The binder covered a patch of the target where several strands met their neighbouring loops and the edge of a helix, a surface rich in aromatic side chains and dotted with charged ones. The target was a cyclophilin-like domain-containing protein from an unclassified Thalassolituus, and the binder was a nanobody. All structures and binding effects described here were computed, and none was measured.

Target sequence: MTVNKDILRGNQMTVPVIIEVGAIEIPAILNDTVTAAAFAEQLPFTVRVSRYEHDYCGSADDLPCDTSQLRDGWSNGDIGYGAGYFSILFSGEDESAVYKDMMIIGHVDEAYLERIAKLDASLTVTVRRT

Starting nanobody: QVQLQESGGGLVQAGSSLRLACAATGSSIDRYDLGWYRQAPGKQRGMVAIIDFMGDTKYADSVKGRFTISRDNAKNTVYLQMNSLKPEDTATYYCHAEPGGPFRRSSGEADYWGQGTQVTVSS

Folding the sequences together gives this model.
């Protein structure tokens, strides 16, 4: 079995994924955080989420976290994973700086943000590798 | 910003009931964990009841079975139903809100307290 040399030489970059919501497939990319790597190892991941003012959020088991990778606030499209929750943050970035120590594990294709904001109030979300 | 205003406190006899309300303005509470805390003179402020944004509750042992926290997100209000009141429940009761979800901690700007409402229970 041939090992990918880019991975072994520290070219451990982003992981493309698909977020499935019914018949809709939303492209996303997982980043290179410790939590994102652990999340990628458990794919496919299925969670029931509800819509709130700025995100879709549902309960999720804890994953390993490198606290040096936490950041304050979010950009619209960010995927959060921590404190017992999975979250897709679709709005509110300008007001988000007051929220500290966020684990951001990825980002959805921003072309889909308007569609995401109009989805049903409750969804079953499946995240899978491309 | 969220502003919280408590109401419903007062002077009552032991064994009576009271319902506290905490009305929020400025933002929706539906993504917030909400709580009631109380402080008697000379004591530290202590948790009474918490209801998270998903509706799960936690109570201090001293109030279990007597107090019920609830939330009405459509009215942007959190309540504390207090039954079988005892003199030891006498305190200033404070409403608290902080964002729920993937946050490990919130800043002071995202963490809100009301001014408090006095509950006095006479024997």
């Amino acid at each position: 079995m041939t090992v990918n040399k880019d991975i072994l030489r520290g070219n451990q970059m982003t992981v493309p994924v698909i977020i499935e919501v019914g018949a809709i497939e939303i492209p996303a990319i997982l980043n290179d955080t410790v939590t994102a790597a652990a999340f990628a190892e458990q794919l496919p991941f299925t969670v029931r989420v509800s819509r709130y003012e700025h995100d879709y959020c549902g309960s999720a088991d804890d994953l390993p976290c490198d606290t040096s990778q936490l950041r304050d606030g979010w950009s619209n499209g960010d995927i959060g994973y921590g404190a017992g929750y999975f979250s897709i943050l679709f709005s509110g970035e300008d007001e988000s700086a007051v929220y500290k120590d966020m684990m951001i594990i990825g980002h959805v294709d921003e072309a889909y943000l308007e569609r995401i904001a109009k989805l049903d109030a409750s969804l079953t979300v499946t995240v899978r590798r491309t | 910003q969220v502003q919280l205003q408590e109401s419903g406190g007062g002077l009552v006899q032991a064994g009576s009931s009271l319902r506290l309300a905490c009305a929020a303005t400025g933002s929706s509470i539906d993504r917030y964990d909400l709580g009631w805390y109380r402080q008697a003179p000379g004591k530290q402020r202590g948790m009474v009841a918490i209801i998270d944004f998903m509706g799960d509750t936690k109570y201090a042992d001293s109030v279990k079975g007597r107090f019920t926290i609830s939330r009405d997100n459509a009215k942007n209000t959190v309540y504390l139903q207090m039954n079988s009141l005892k003199p030891e429940d006498t305190a200033t009761y404070y409403c608290h809100a902080e964002p729920g979800g993937p946050f490990r901690r919130s800043s002071g700007e995202a963490d809100y307290w009301g001014q408090g409402t006095q509950v006095t229970v006479s024997s």

Numbering is sequential along each chain, not by an antibody scheme. Every mutation was in the binder, and the starting design was the first running best.

## Round 1: Y32K/F103W/R105P

Y32K in CDR1 with F103W/R105P in CDR3 left predicted binding about the same and was not kept. W103 retained the contacts with target Y99 and M102 and added S87, while P105 traded a salt bridge to target D101 for packing on Y99. K32 made no lasting contact. The pose shifted, with binder P102 gaining target Y85 and binder R104 losing its packing, so gains and losses may have cancelled.

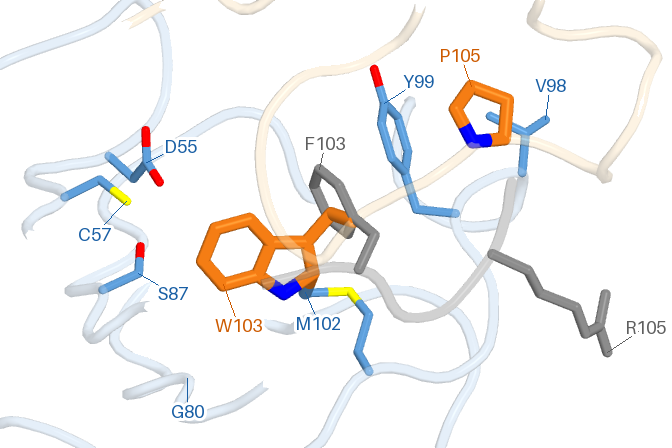
F103W and R105P are shown near target S87, Y99 and M102, with old side chains gray, new ones orange and target residues blue. Only one of the repeated predictions is pictured each time, with dashes for its possible hydrogen bonds; the discussion ignores those that don't recur across predictions.

## Round 2: F103L

The predicted effect of F103L was negative. The phenylalanine had rested against target Y99 and M102, whereas the leucine variant could not be placed reliably. Leucine is also hydrophobic, so the site may have favored a broad, flat ring.

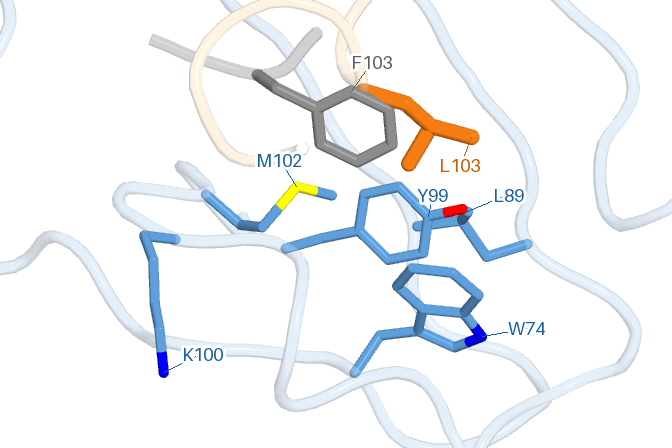
F103L is shown among target W74, L89, Y99 and M102.

## Round 3: P102R

P102R in CDR3 made no clear difference in silico and was set aside. Proline had packed against target S87, while arginine only grazed target K100, and binder R104 lost touch with target D101. Those contacts seemed dispensable in this pose.

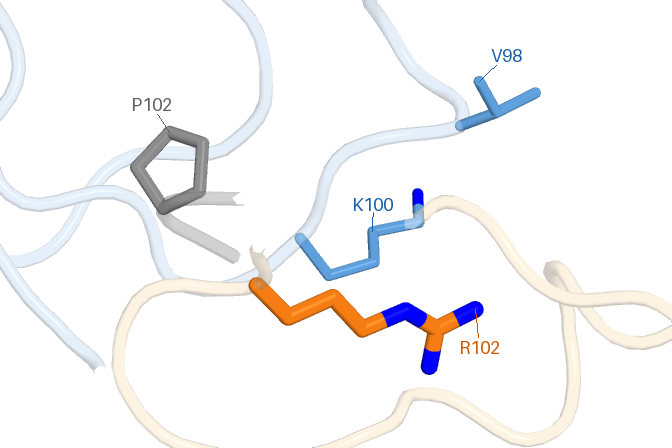
P102R is shown near target V98 and K100, with the old binder laid onto the new pose.

## Round 4: R105K

With R105K, the modelled interaction held level and the running best stayed. Lysine kept the positive charge but lost the salt bridge to target D101, merely brushing K100. That bridge may have contributed little, as is common when water competes for charged groups.

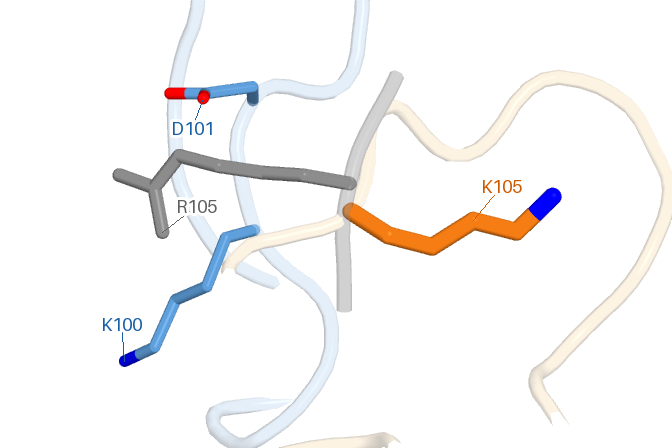
R105K is shown beside target K100 and D101.

## Round 5: R31W

R31W in CDR1 was predicted to bind far worse. Arginine had lain against target Y52 and C57 and paired with D55, but the tryptophan variant had no dependable pose. Its bulky double ring may have fitted poorly while failing to replace the polar contact.

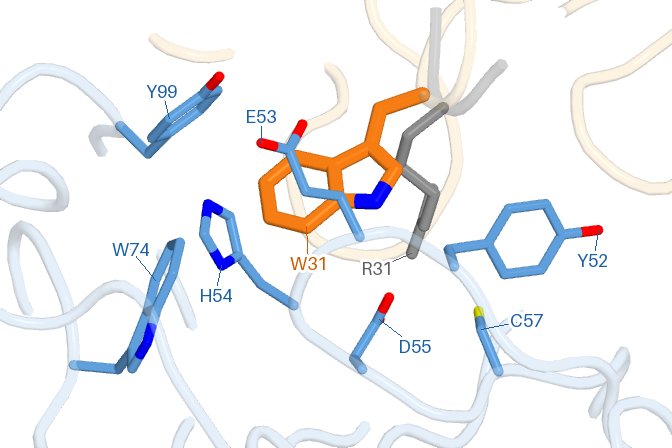
R31W is shown with target Y52, H54, D55 and C57.

## Round 6: D52N

D52N in CDR2 outperformed the start in silico and became the running best. Aspartate had scarcely reached target Y85, whereas asparagine packed against it. Binder D33 and the backbone of binder F53 also gained hydrogen bonds to that tyrosine, although binder R104 and S107 lost some packing. Removing a negative charge with little change in size may have let these loops settle around the ring.

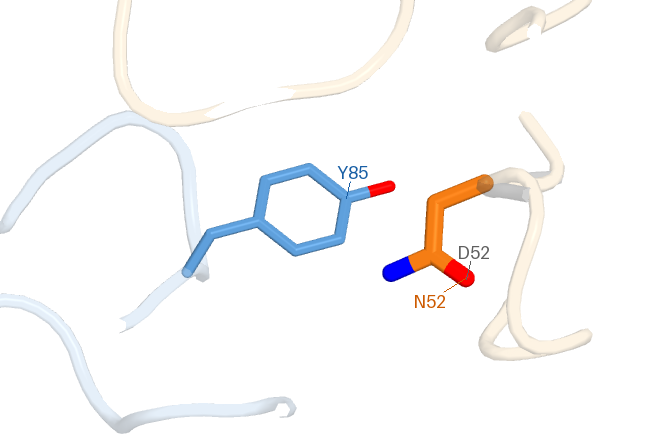
D52N is shown beside target Y85, with the old binder laid onto the new pose.

## Round 7: R31S/F53R/F103G

R31S/F53R/F103G, one mutation in each CDR, weakened the modelled interaction. Binder R53 took over the salt bridge to target D55 from position 31, but lost the phenylalanine's contacts with target Y85. The small S31 and G103 hardly reached the target. Lost packing was a plausible cause, though no single mutation could be blamed.

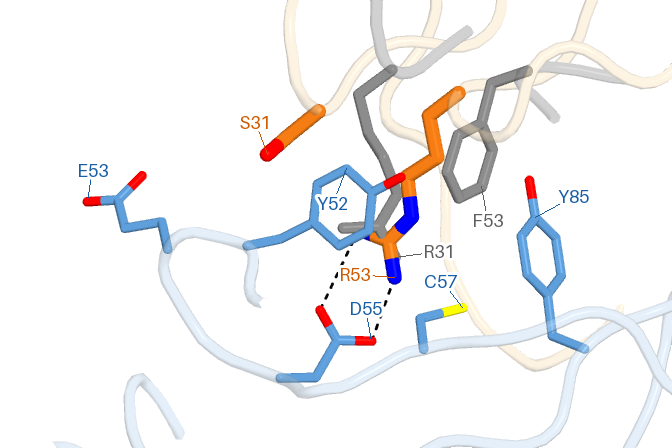
F53R and R31S are shown with target Y52, D55, C57 and Y85.

## Round 8: R105G

The predicted effect of R105G was neutral, and it was not carried forward. In this running best the arginine had no persistent contact, so there was probably little to lose. Glycine formed a main-chain hydrogen bond with the backbone of target K100, without evident benefit.

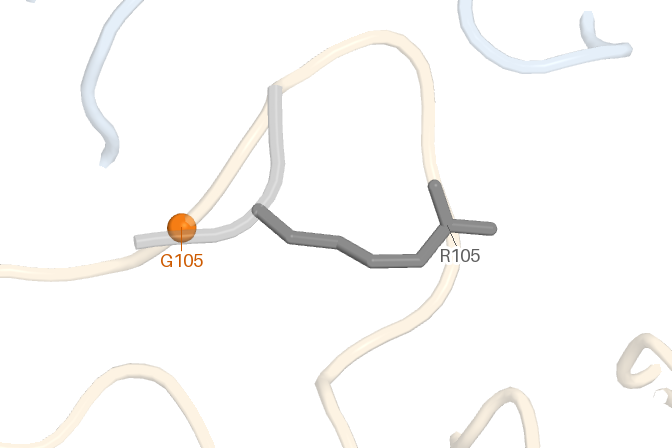
R105G is shown with no target residue close enough to draw.

## Round 9: N52S/M54R/A110Y

N52S/M54R in CDR2 with A110Y in CDR3 underperformed the running best in silico. R54 kept methionine's packing on target G58 and Y85 and hydrogen-bonded to the C57 backbone, while Y110 gained target V98 and K100. However, S52 only skimmed target Y85, and binder D33 and F53 lost their hydrogen bonds to it. Undoing that network may have outweighed the additions.

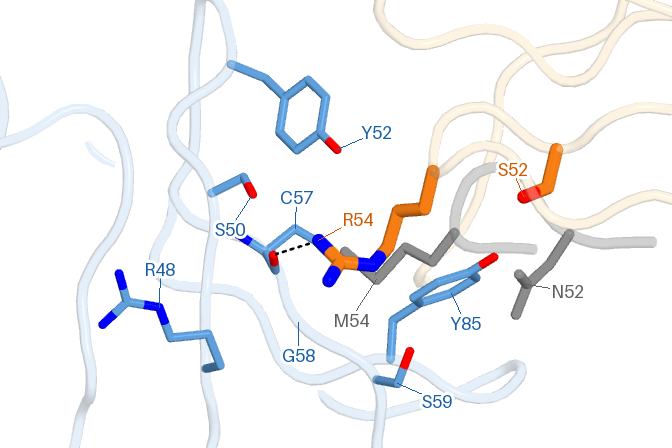
M54R and N52S are shown near target C57, G58 and Y85.

## Round 10: R31Y/D33G/D56E

R31Y/D33G in CDR1 with D56E in CDR2 was predicted to bind better and became the running best. In place of arginine's salt bridge, Y31 packed against target Y52 and H54 and hydrogen-bonded to the D55 side chain and the backbones of H54 and D55. A ring tipped with a hydroxyl plausibly suited this aromatic yet polar stretch.

The pose shifted, bringing binder D30 onto target Y52 and E53. Meanwhile, G33 and E56 gave up hydrogen bonds to target Y85 and S59, respectively, and the other Y85 contacts gained in round 6 disappeared. This round alone could not apportion the credit.

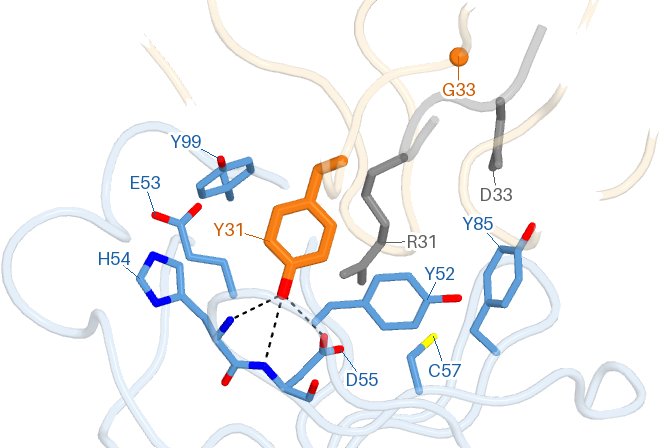
R31Y and D33G are shown with target Y52, E53, H54, D55 and Y85.

## Round 11: F53L

F53L in CDR2 had a strongly negative predicted effect. Phenylalanine had spanned target Y52, C57 and Y85, and with leucine no convincing pose emerged. The smaller, branched side chain probably could not bridge the two tyrosines.

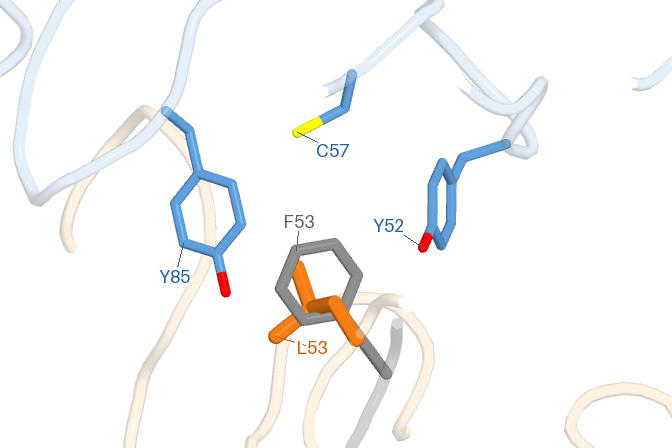
F53L is shown with target Y52, C57 and Y85.

## Round 12: E56D

The modelled interaction got stronger with E56D, which restored the original CDR2 residue and gave a new running best. Neither side chain held a steady contact with the target, so the contacts did not explain the gain. The result did suggest that the benefit in round 10 came from R31Y/D33G.

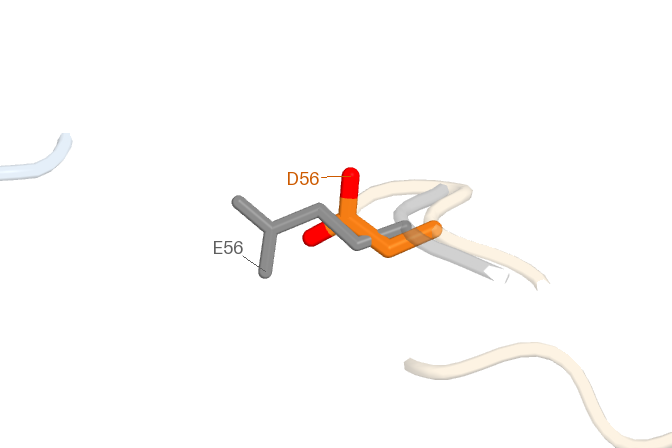
E56D is shown without target residues, as none lay near enough.

## Round 13: F53L

F53L, now with binder D56 restored, was again predicted to bind far worse. The ring had made the same contacts with target Y52, C57 and Y85, and the leucine variant's placement was again uncertain. The preference for phenylalanine held with either acidic residue at position 56.

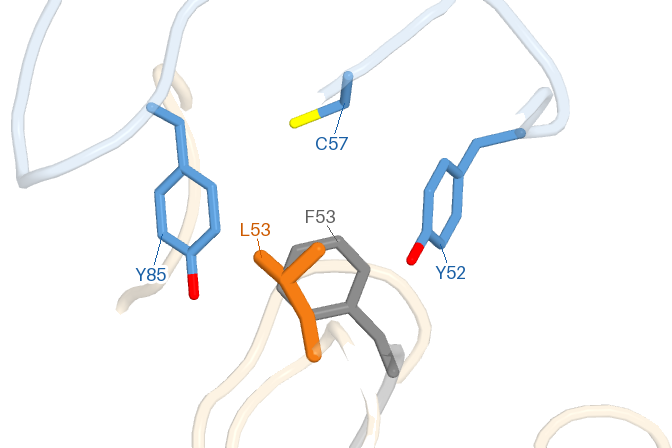
F53L is shown once more beside target Y52, C57 and Y85.

## Round 14: Y31R/F103W/R105G

Y31R in CDR1 with F103W/R105G in CDR3 underperformed by a wide margin in silico. R31 regained the salt bridge to target D55 but lost the tyrosine's hydrogen bonds, and binder D30 left the target as the pose shifted. W103 kept target W74, Y99 and M102 but lost D55 and L89. G105 exchanged packing on target Y99 for a backbone hydrogen bond with K100. The lost CDR1 contacts were a likely cause, but the mutations were not separated.

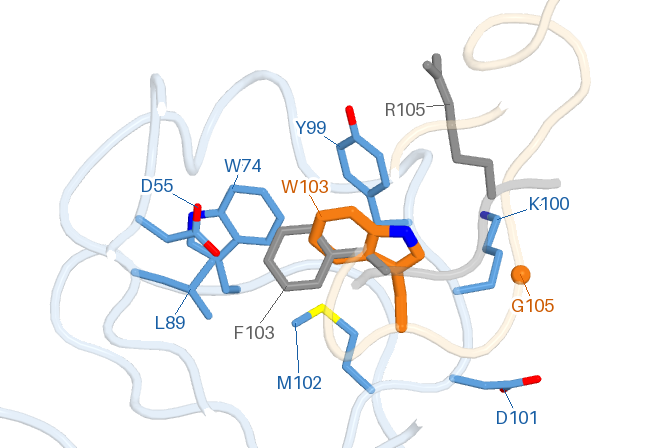
F103W and R105G are shown near target W74, L89, Y99, K100 and M102.

## Round 15: G101A/P102V/R104Y

G101A/P102V/R104Y in CDR3 made the modelled interaction much weaker. Binder P102 had packed against target C57 and Y85, and binder R104 had bonded to the target K100 backbone and paired with D101. Binder G101 had made only glancing contact. No trustworthy pose remained for comparison, but replacing both a flexible glycine and a rigid proline may have reshaped the loop.

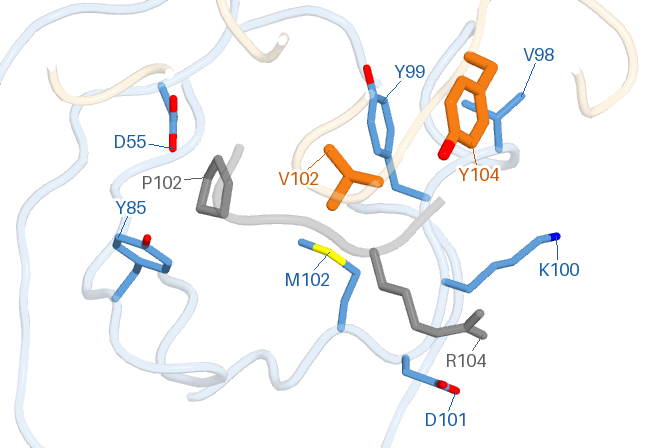
P102V and R104Y are shown near target Y85, K100 and D101, with the variant laid onto the earlier design's pose.

## The final design

The best design overall came from round 12 and carried R31Y/D33G/D52N. It was predicted to bind far better than the start, with moderate confidence in its modelled interface.

Final nanobody: QVQLQESGGGLVQAGSSLRLACAATGSSIDYYGLGWYRQAPGKQRGMVAIINFMGDTKYADSVKGRFTISRDNAKNTVYLQMNSLKPEDTATYYCHAEPGGPFRRSSGEADYWGQGTQVTVSS

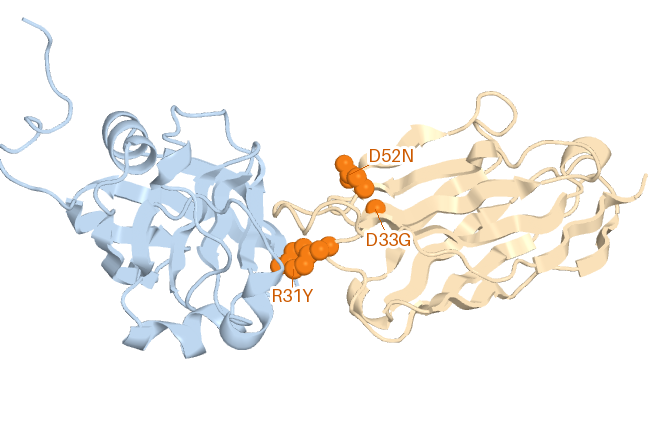
The final complex is shown with the target pale blue, the binder pale orange and side chains that differ from the start as orange spheres.

## What the target wanted

The predictions favored an aromatic anchor in each CDR. Binder Y31 supplied packing and hydrogen bonds along target Y52, H54 and D55, helped by binder D30, though it was never tested apart from G33. Binder F53 covered target Y52, C57 and Y85, and binder F103 sat among target W74, L89, Y99 and M102. Around these anchors, the predictions preferred neutral asparagine to aspartate at binder position 52 and aspartate to glutamate at 56. Binder M54 and P102 added nonpolar packing on target Y85, and binder R104 offered a positive charge to target D101. Position 105 tolerated single changes in earlier designs.

The predictions argued against leucine at binder positions 53 and 103, tryptophan at 31, and replacing G101, P102 and R104 together. Variants that gained a salt bridge while giving up aromatic contacts were also predicted to bind worse, suggesting that well-fitted rings mattered more on this surface than added charge pairs.